The target was a bacterial acyl-CoA thioester hydrolase.

Target sequence: MNSRPMLVEKKIKVNAYDIDVMGIVSNIVYVRWFEDLRFLLLDQFWAYEDMLKLNQSPILSKTEIDYKRPLTILDNPVGELWISDLNKSRWTISIEIKSDGKLVCCGKQTGYFYDMNRKRPVPIPQELLQKYQNCLEESMV

Starting nanobody, numbered sequentially along the chain: DVQLQESGGGLVQAGGSLRLSCAASGSTDDIIAMGWWRQAPGKEREFVARILVTSKPTLADSVKGRFTISIDSAENTLALQMNRLKPEDTAVYYCFATSNRIYWGQGTQVTVSS

All structures and binding outcomes here were computed predictions, and none was measured experimentally.

## Design 1

R50→H replaced a binder CDR2 arginine that lay against target Q133 and formed a salt bridge with E137. The variant was expected to bind less tightly than its parent, the starting nanobody, and was dropped. No reliable pose emerged. Histidine, shorter and mostly uncharged, probably could not sustain the salt bridge.

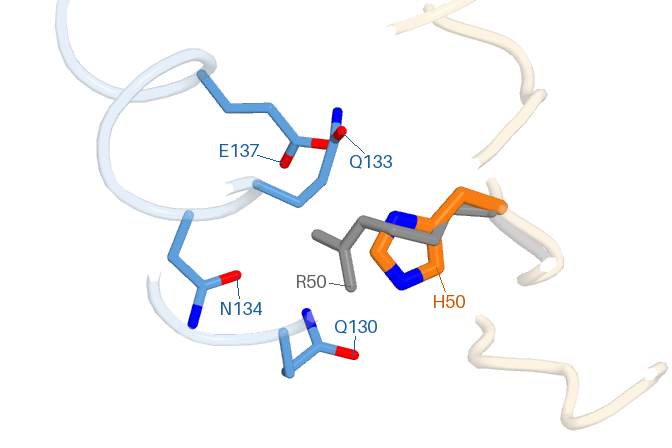
R50→H overlaid on the parent's pose near Q133 and E137, with the old side chain gray, the new one orange and target residues blue. Only one of the repeated predictions is pictured each time, with dashes for its possible hydrogen bonds; the text follows the consensus of the predictions, so the two can differ.

## Design 2

T98→S shortened a CDR3 residue that both packed against and hydrogen-bonded to target Q133. The variant won on predicted affinity and became the parent. Serine kept the hydrogen bond, while binder R50 and K56 gained bonds to target N134 and Q130, respectively. Losing the methyl group may have let the binder settle better.

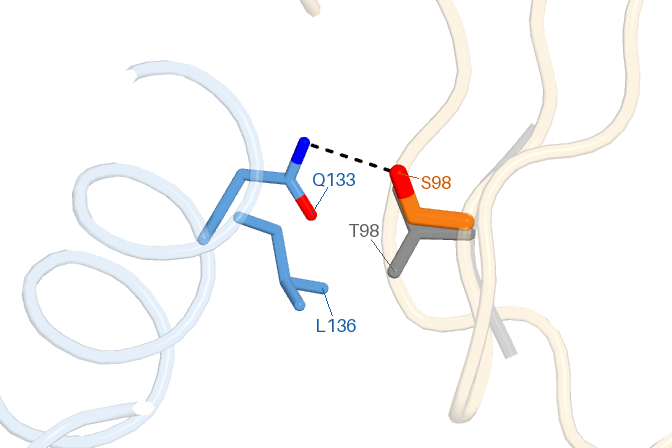
T98→S beside target Q133 and L136.

## Design 3

The mutations were I32→K/F96→L/N100→F/I102→M. In CDR1, I32 had rested on target N87, L129 and Y132. In CDR3, I102 had met target L136 and M140, while F96 and N100 made only glancing contacts. Together, the changes sharply decreased predicted affinity and were discarded. The pose was uncertain. Lysine beside the nonpolar L129 was one possible culprit.

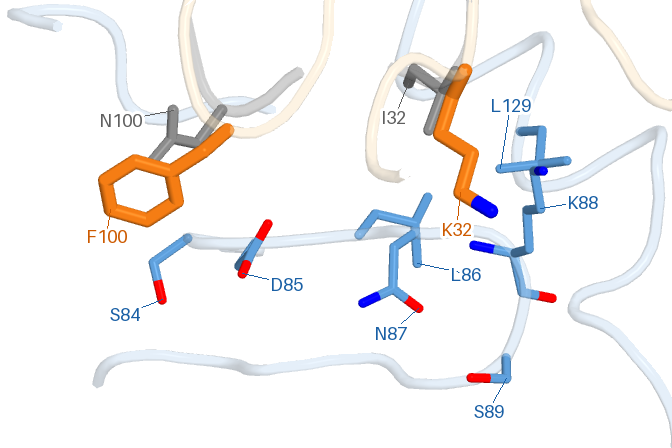
I32→K and N100→F overlaid on the parent's pose near target D85, N87 and L129.

## Design 4

S99→L enlarged a CDR3 residue that grazed target Y132 and L136. Predicted binding trailed the parent's, so serine stayed. Leucine made only light contacts, while binder R50 and K56 lost their recently gained hydrogen bonds. Its bulk may have shifted the binder.

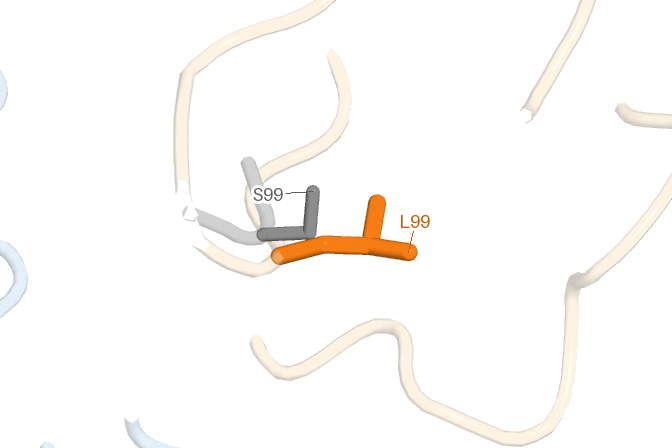
S99→L in close-up, with no target residue near enough to draw.

## Design 5

I32→T/R50→L altered the isoleucine against target N87, L129 and Y132 and the arginine engaging Q133, N134 and E137. The modelled association was far weaker than the parent's, and the pair was dropped. No dependable pose was found. Leucine cannot form a salt bridge and threonine offers less nonpolar surface, so either could have hurt.

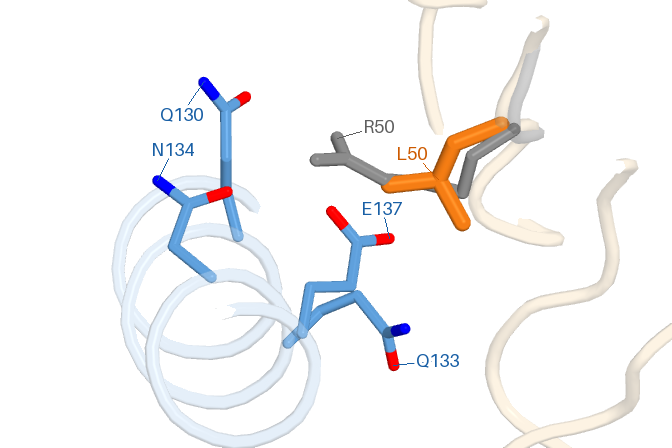
R50→L overlaid on the parent's pose near target Q133, N134 and E137.

## Design 6

A33→Q/L52→Q/T54→E/I102→Y spanned all three CDRs. The old residues had touched target Q133 (A33), Q130 and Q133 (L52), Q126 (T54), and L136 and M140 (I102). The variant was expected to bind much less tightly and was rejected. It could not be placed reliably. Larger or more polar side chains may have fitted poorly against the target helix.

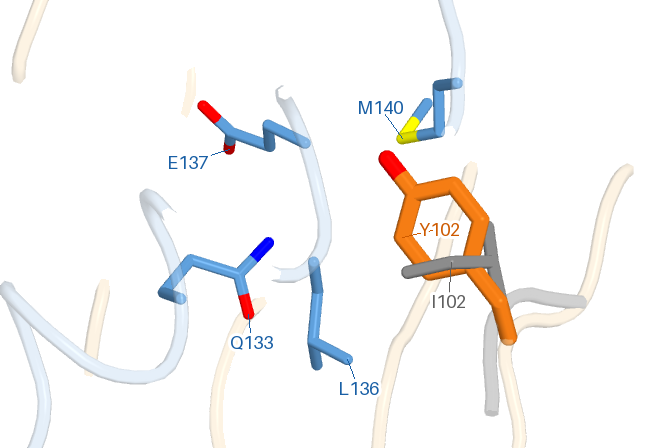
I102→Y overlaid on the parent's pose near target L136, E137 and M140.

## Design 7

I32→V removed one carbon from the CDR1 side chain against target N87, L129 and Y132. The variant lost heavily on predicted affinity, and the parent stood. With no trustworthy pose, the reason remained unclear, though this parent may have depended on that packing.

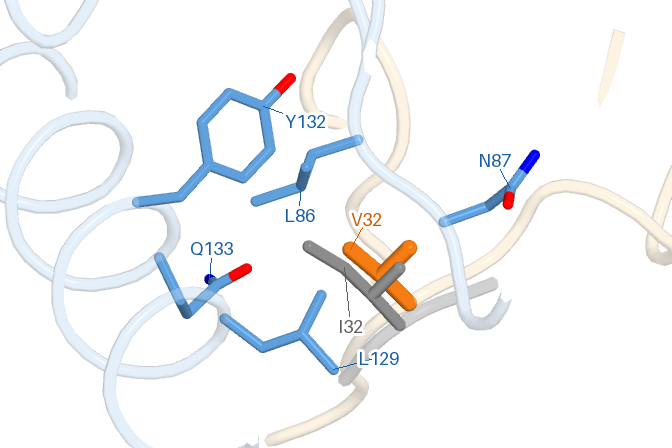
I32→V among target N87, L129 and Y132.

## Design 8

The mutations were L52→G/S98→Y/N100→H/R101→E. Binder L52 had lain against target Q130 and Q133, S98 had hydrogen-bonded to Q133, and the other two had only brushed the target. The set greatly decreased predicted affinity and was dropped. The pose was unresolved. Glycine's missing side chain and tyrosine's bulk were both plausible causes.

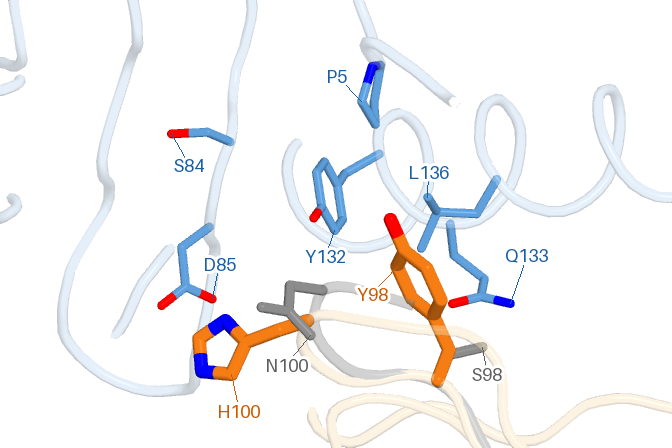
S98→Y and N100→H overlaid on the parent's pose near target D85, Y132 and Q133.

## Design 9

D30→N/I32→V/S98→G/I102→Y changed binder residues that had, respectively, grazed target N87, packed around L129, bonded to Q133, and rested on L136 and M140. Predicted binding fell far behind the parent's, and nothing was kept. No convincing pose emerged. Glycine lacks serine's hydroxyl, but I32→V alone had already been costly.

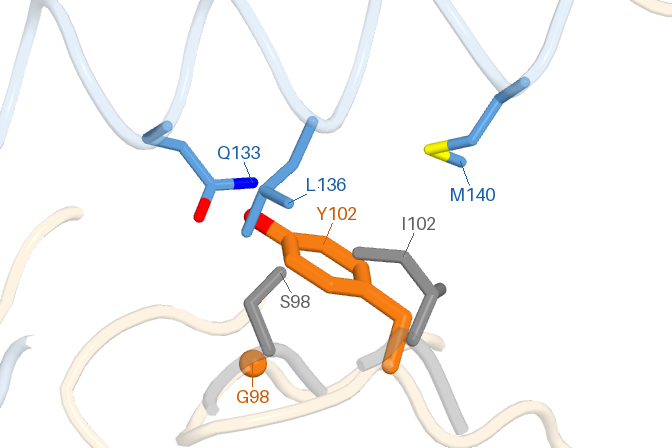
S98→G and I102→Y overlaid on the parent's pose near target Q133, L136 and M140.

## Design 10

L52→V/K56→T shortened two CDR2 residues. The leucine had contacted target Q130 and Q133, and the lysine had touched Q126 and hydrogen-bonded to Q130. The computed association was weaker than the parent's, so both were dropped. The pose was doubtful, but threonine probably could not reach Q130.

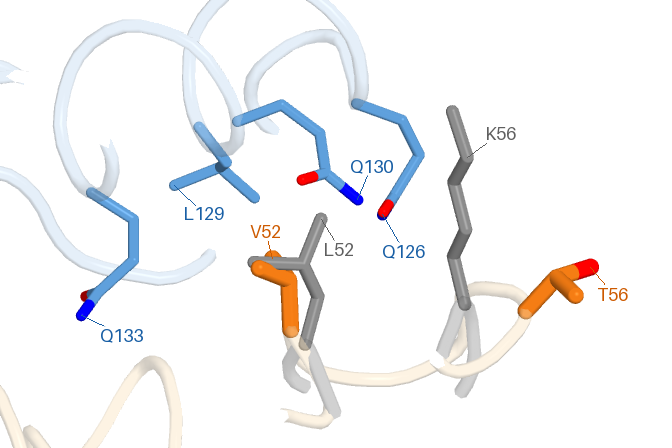
L52→V and K56→T near target Q126, Q130 and Q133.

## Design 11

I32→Y/S98→R enlarged the binder's contact with target N87, L129 and Y132 and its hydrogen-bond partner for Q133. The variant was expected to bind far less tightly and was discarded. It had no reliable pose, perhaps because one or both side chains crowded the interface.

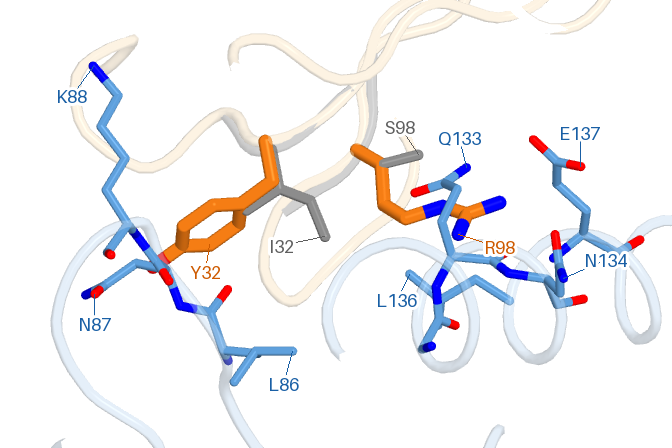
I32→Y and S98→R overlaid on the parent's pose near target N87, Y132 and Q133.

## Design 12

T54→G removed a CDR2 side chain at a position that touched and hydrogen-bonded to target Q126. The variant won on predicted affinity and became the parent. Glycine only skimmed Q126, but binder S55 and the V53 backbone now bonded to it, and L52 reached target L129. Some contacts were lost, including binder R50's bond to target N134. Glycine's flexibility probably let the loop refit around Q126.

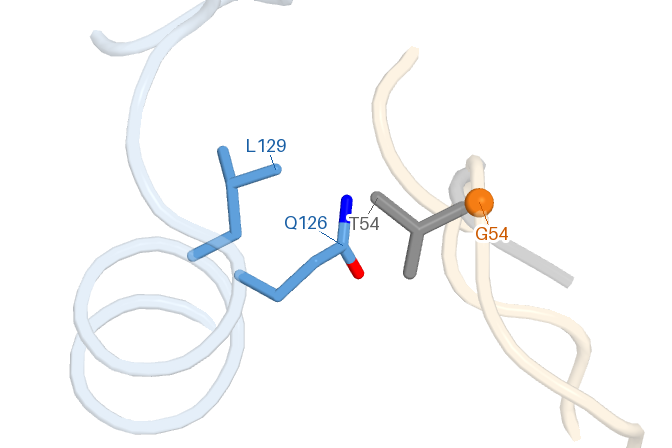
T54→G beside target Q126 and L129.

## Design 13

I31→F/N100→D changed a CDR1 residue without steady target contact and a CDR3 residue that lay on target D85, its backbone bonded to D85 and Y132. The pair increased predicted affinity and was carried forward. Binder F31 still made no steady contact, while D100 kept its hold on D85, lost the Y132 bond and brought two negative charges together. These contacts did not explain the gain.

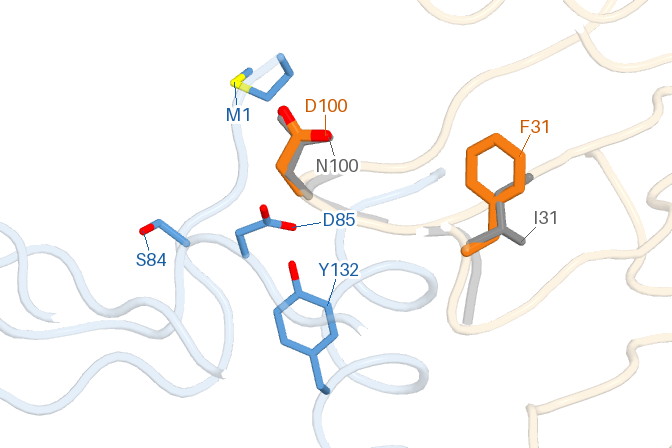
I31→F and N100→D, with target S84, D85 and Y132.

## Design 14

V53→G stripped a CDR2 residue that leaned on target K88 and bonded to Q126 through its backbone. Predicted binding resembled the parent's, and the parent was retained. Glycine touched the target only lightly and binder S55 lost its Q126 bond, but I32 gained contact with target Q133, perhaps compensating.

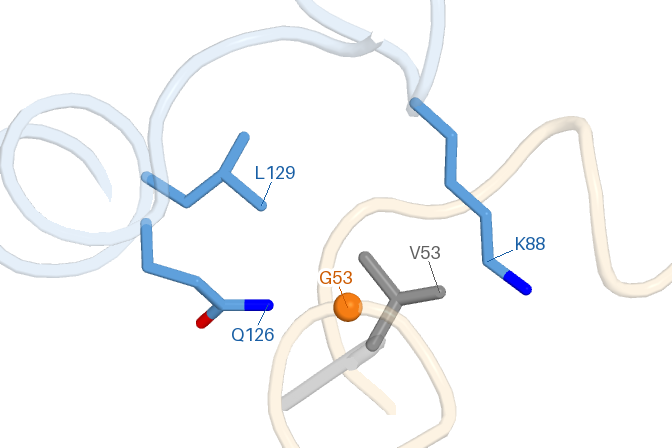
V53→G near target K88, Q126 and L129.

## Design 15

I32→V/V53→G trimmed the binder's contacts with target L86, N87, L129 and Y132 (I32) and with K88 and Q126 (V53). The modelled association was about as strong as in the parent, which stayed. Binder V32 kept all those partners but N87, while G53 made only faint contact. Valine's earlier cost thus seemed to depend on the surrounding sequence.

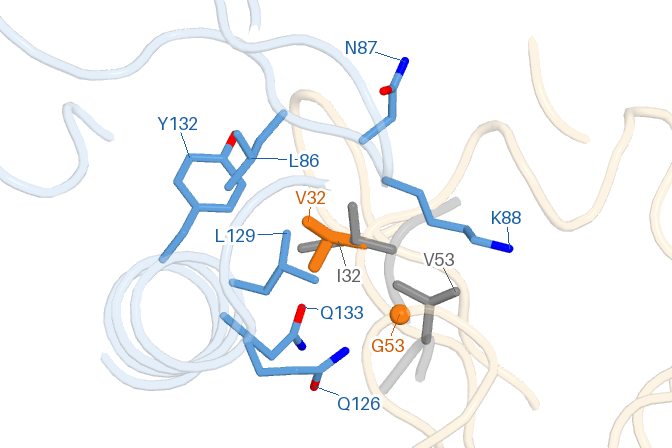
I32→V and V53→G near target L86, K88, L129 and Y132.

## Design 16

L52→V shortened the CDR2 side chain lying across target L129, Q130 and Q133. The variant was expected to bind about as well as the parent and was not adopted. Valine kept all three contacts, so leucine's extra length appeared dispensable here.

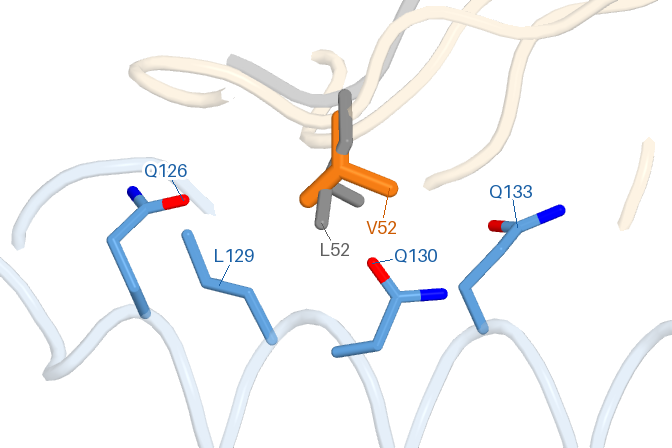
L52→V against target L129, Q130 and Q133.

## Design 17

S98→I replaced the CDR3 serine hydrogen-bonded to target Q133. The variant lost by a wide margin on predicted affinity and was dropped. No credible pose emerged. Isoleucine adds bulk and lacks a hydroxyl, suggesting that this position needed a small polar residue.

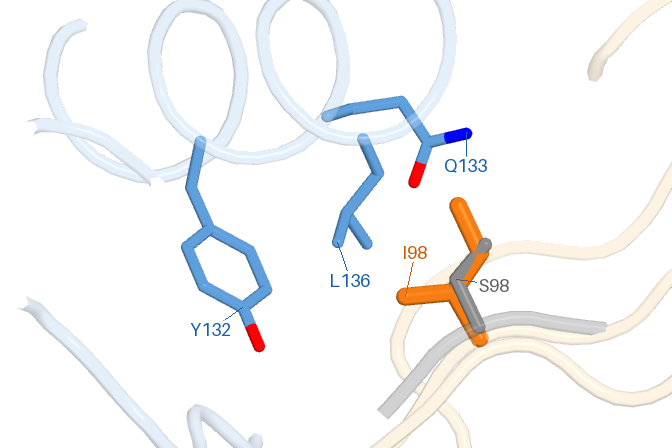
S98→I overlaid on the parent's pose near target Y132, Q133 and L136.

## Design 18

I32→V/L52→V/V53→G/K56→T shrank four binder residues. I32 and L52 had packed around target L129, V53 had met K88 and Q126, and K56 no longer had a steady partner. The combination increased predicted affinity and was kept. Both valines preserved most of the packing, and the V52 backbone gained a hydrogen bond to target Q126, while G53 and T56 made little contact. Smaller residues may have let CDR2 sit better, though no single mutation could be credited.

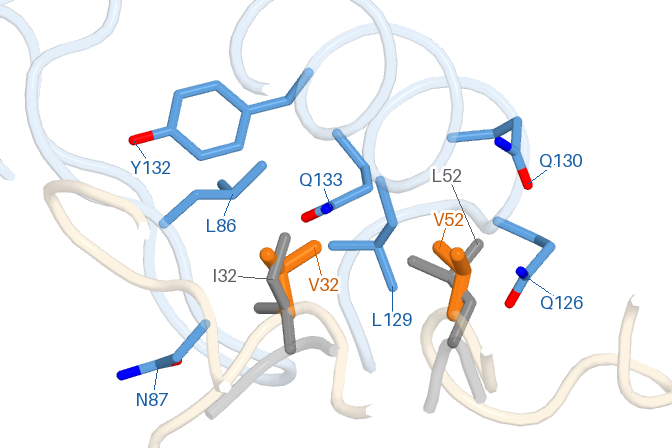
I32→V and L52→V near target L86, Q126, L129 and Y132.

## What the predictions favored

Design 18 was the best overall, with a confidently modelled interface and far stronger predicted binding than the starting nanobody. It carried I31→F/I32→V/L52→V/V53→G/T54→G/K56→T/T98→S/N100→D.

Final sequence: DVQLQESGGGLVQAGGSLRLSCAASGSTDDFVAMGWWRQAPGKEREFVARIVGGSTPTLADSVKGRFTISIDSAENTLALQMNRLKPEDTAVYYCFASSDRIYWGQGTQVTVSS

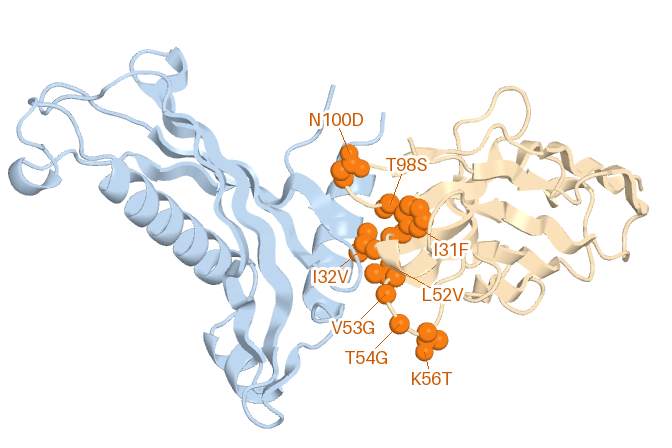
The final complex, with the target pale blue, the binder pale orange and side chains that differ from the start as orange spheres.

The predictions favored a compact fit along the target helix from Q126 to E137. Binder positions 32 and 52 suited medium-sized aliphatic side chains around target L129, with valine succeeding only in the later sequence context. A glycine-rich CDR2 held target Q126 through S55 and the backbone at 52 and 54.

Binder position 98 favored serine for bonding to target Q133, and position 50 favored arginine for pairing with E137. Binder D29 formed another salt bridge, with target K88, and the CDR3 backbone bonded to target D85 and Y132. Nonpolar binder residues I102, W37 and W104 covered target M140, although none was varied alone.

The predictions argued against removing the charge at binder position 50, adding bulk at 98 or 99, and, less certainly, placing large or polar residues at 32. They also cautioned against judging a mutation in only one parent.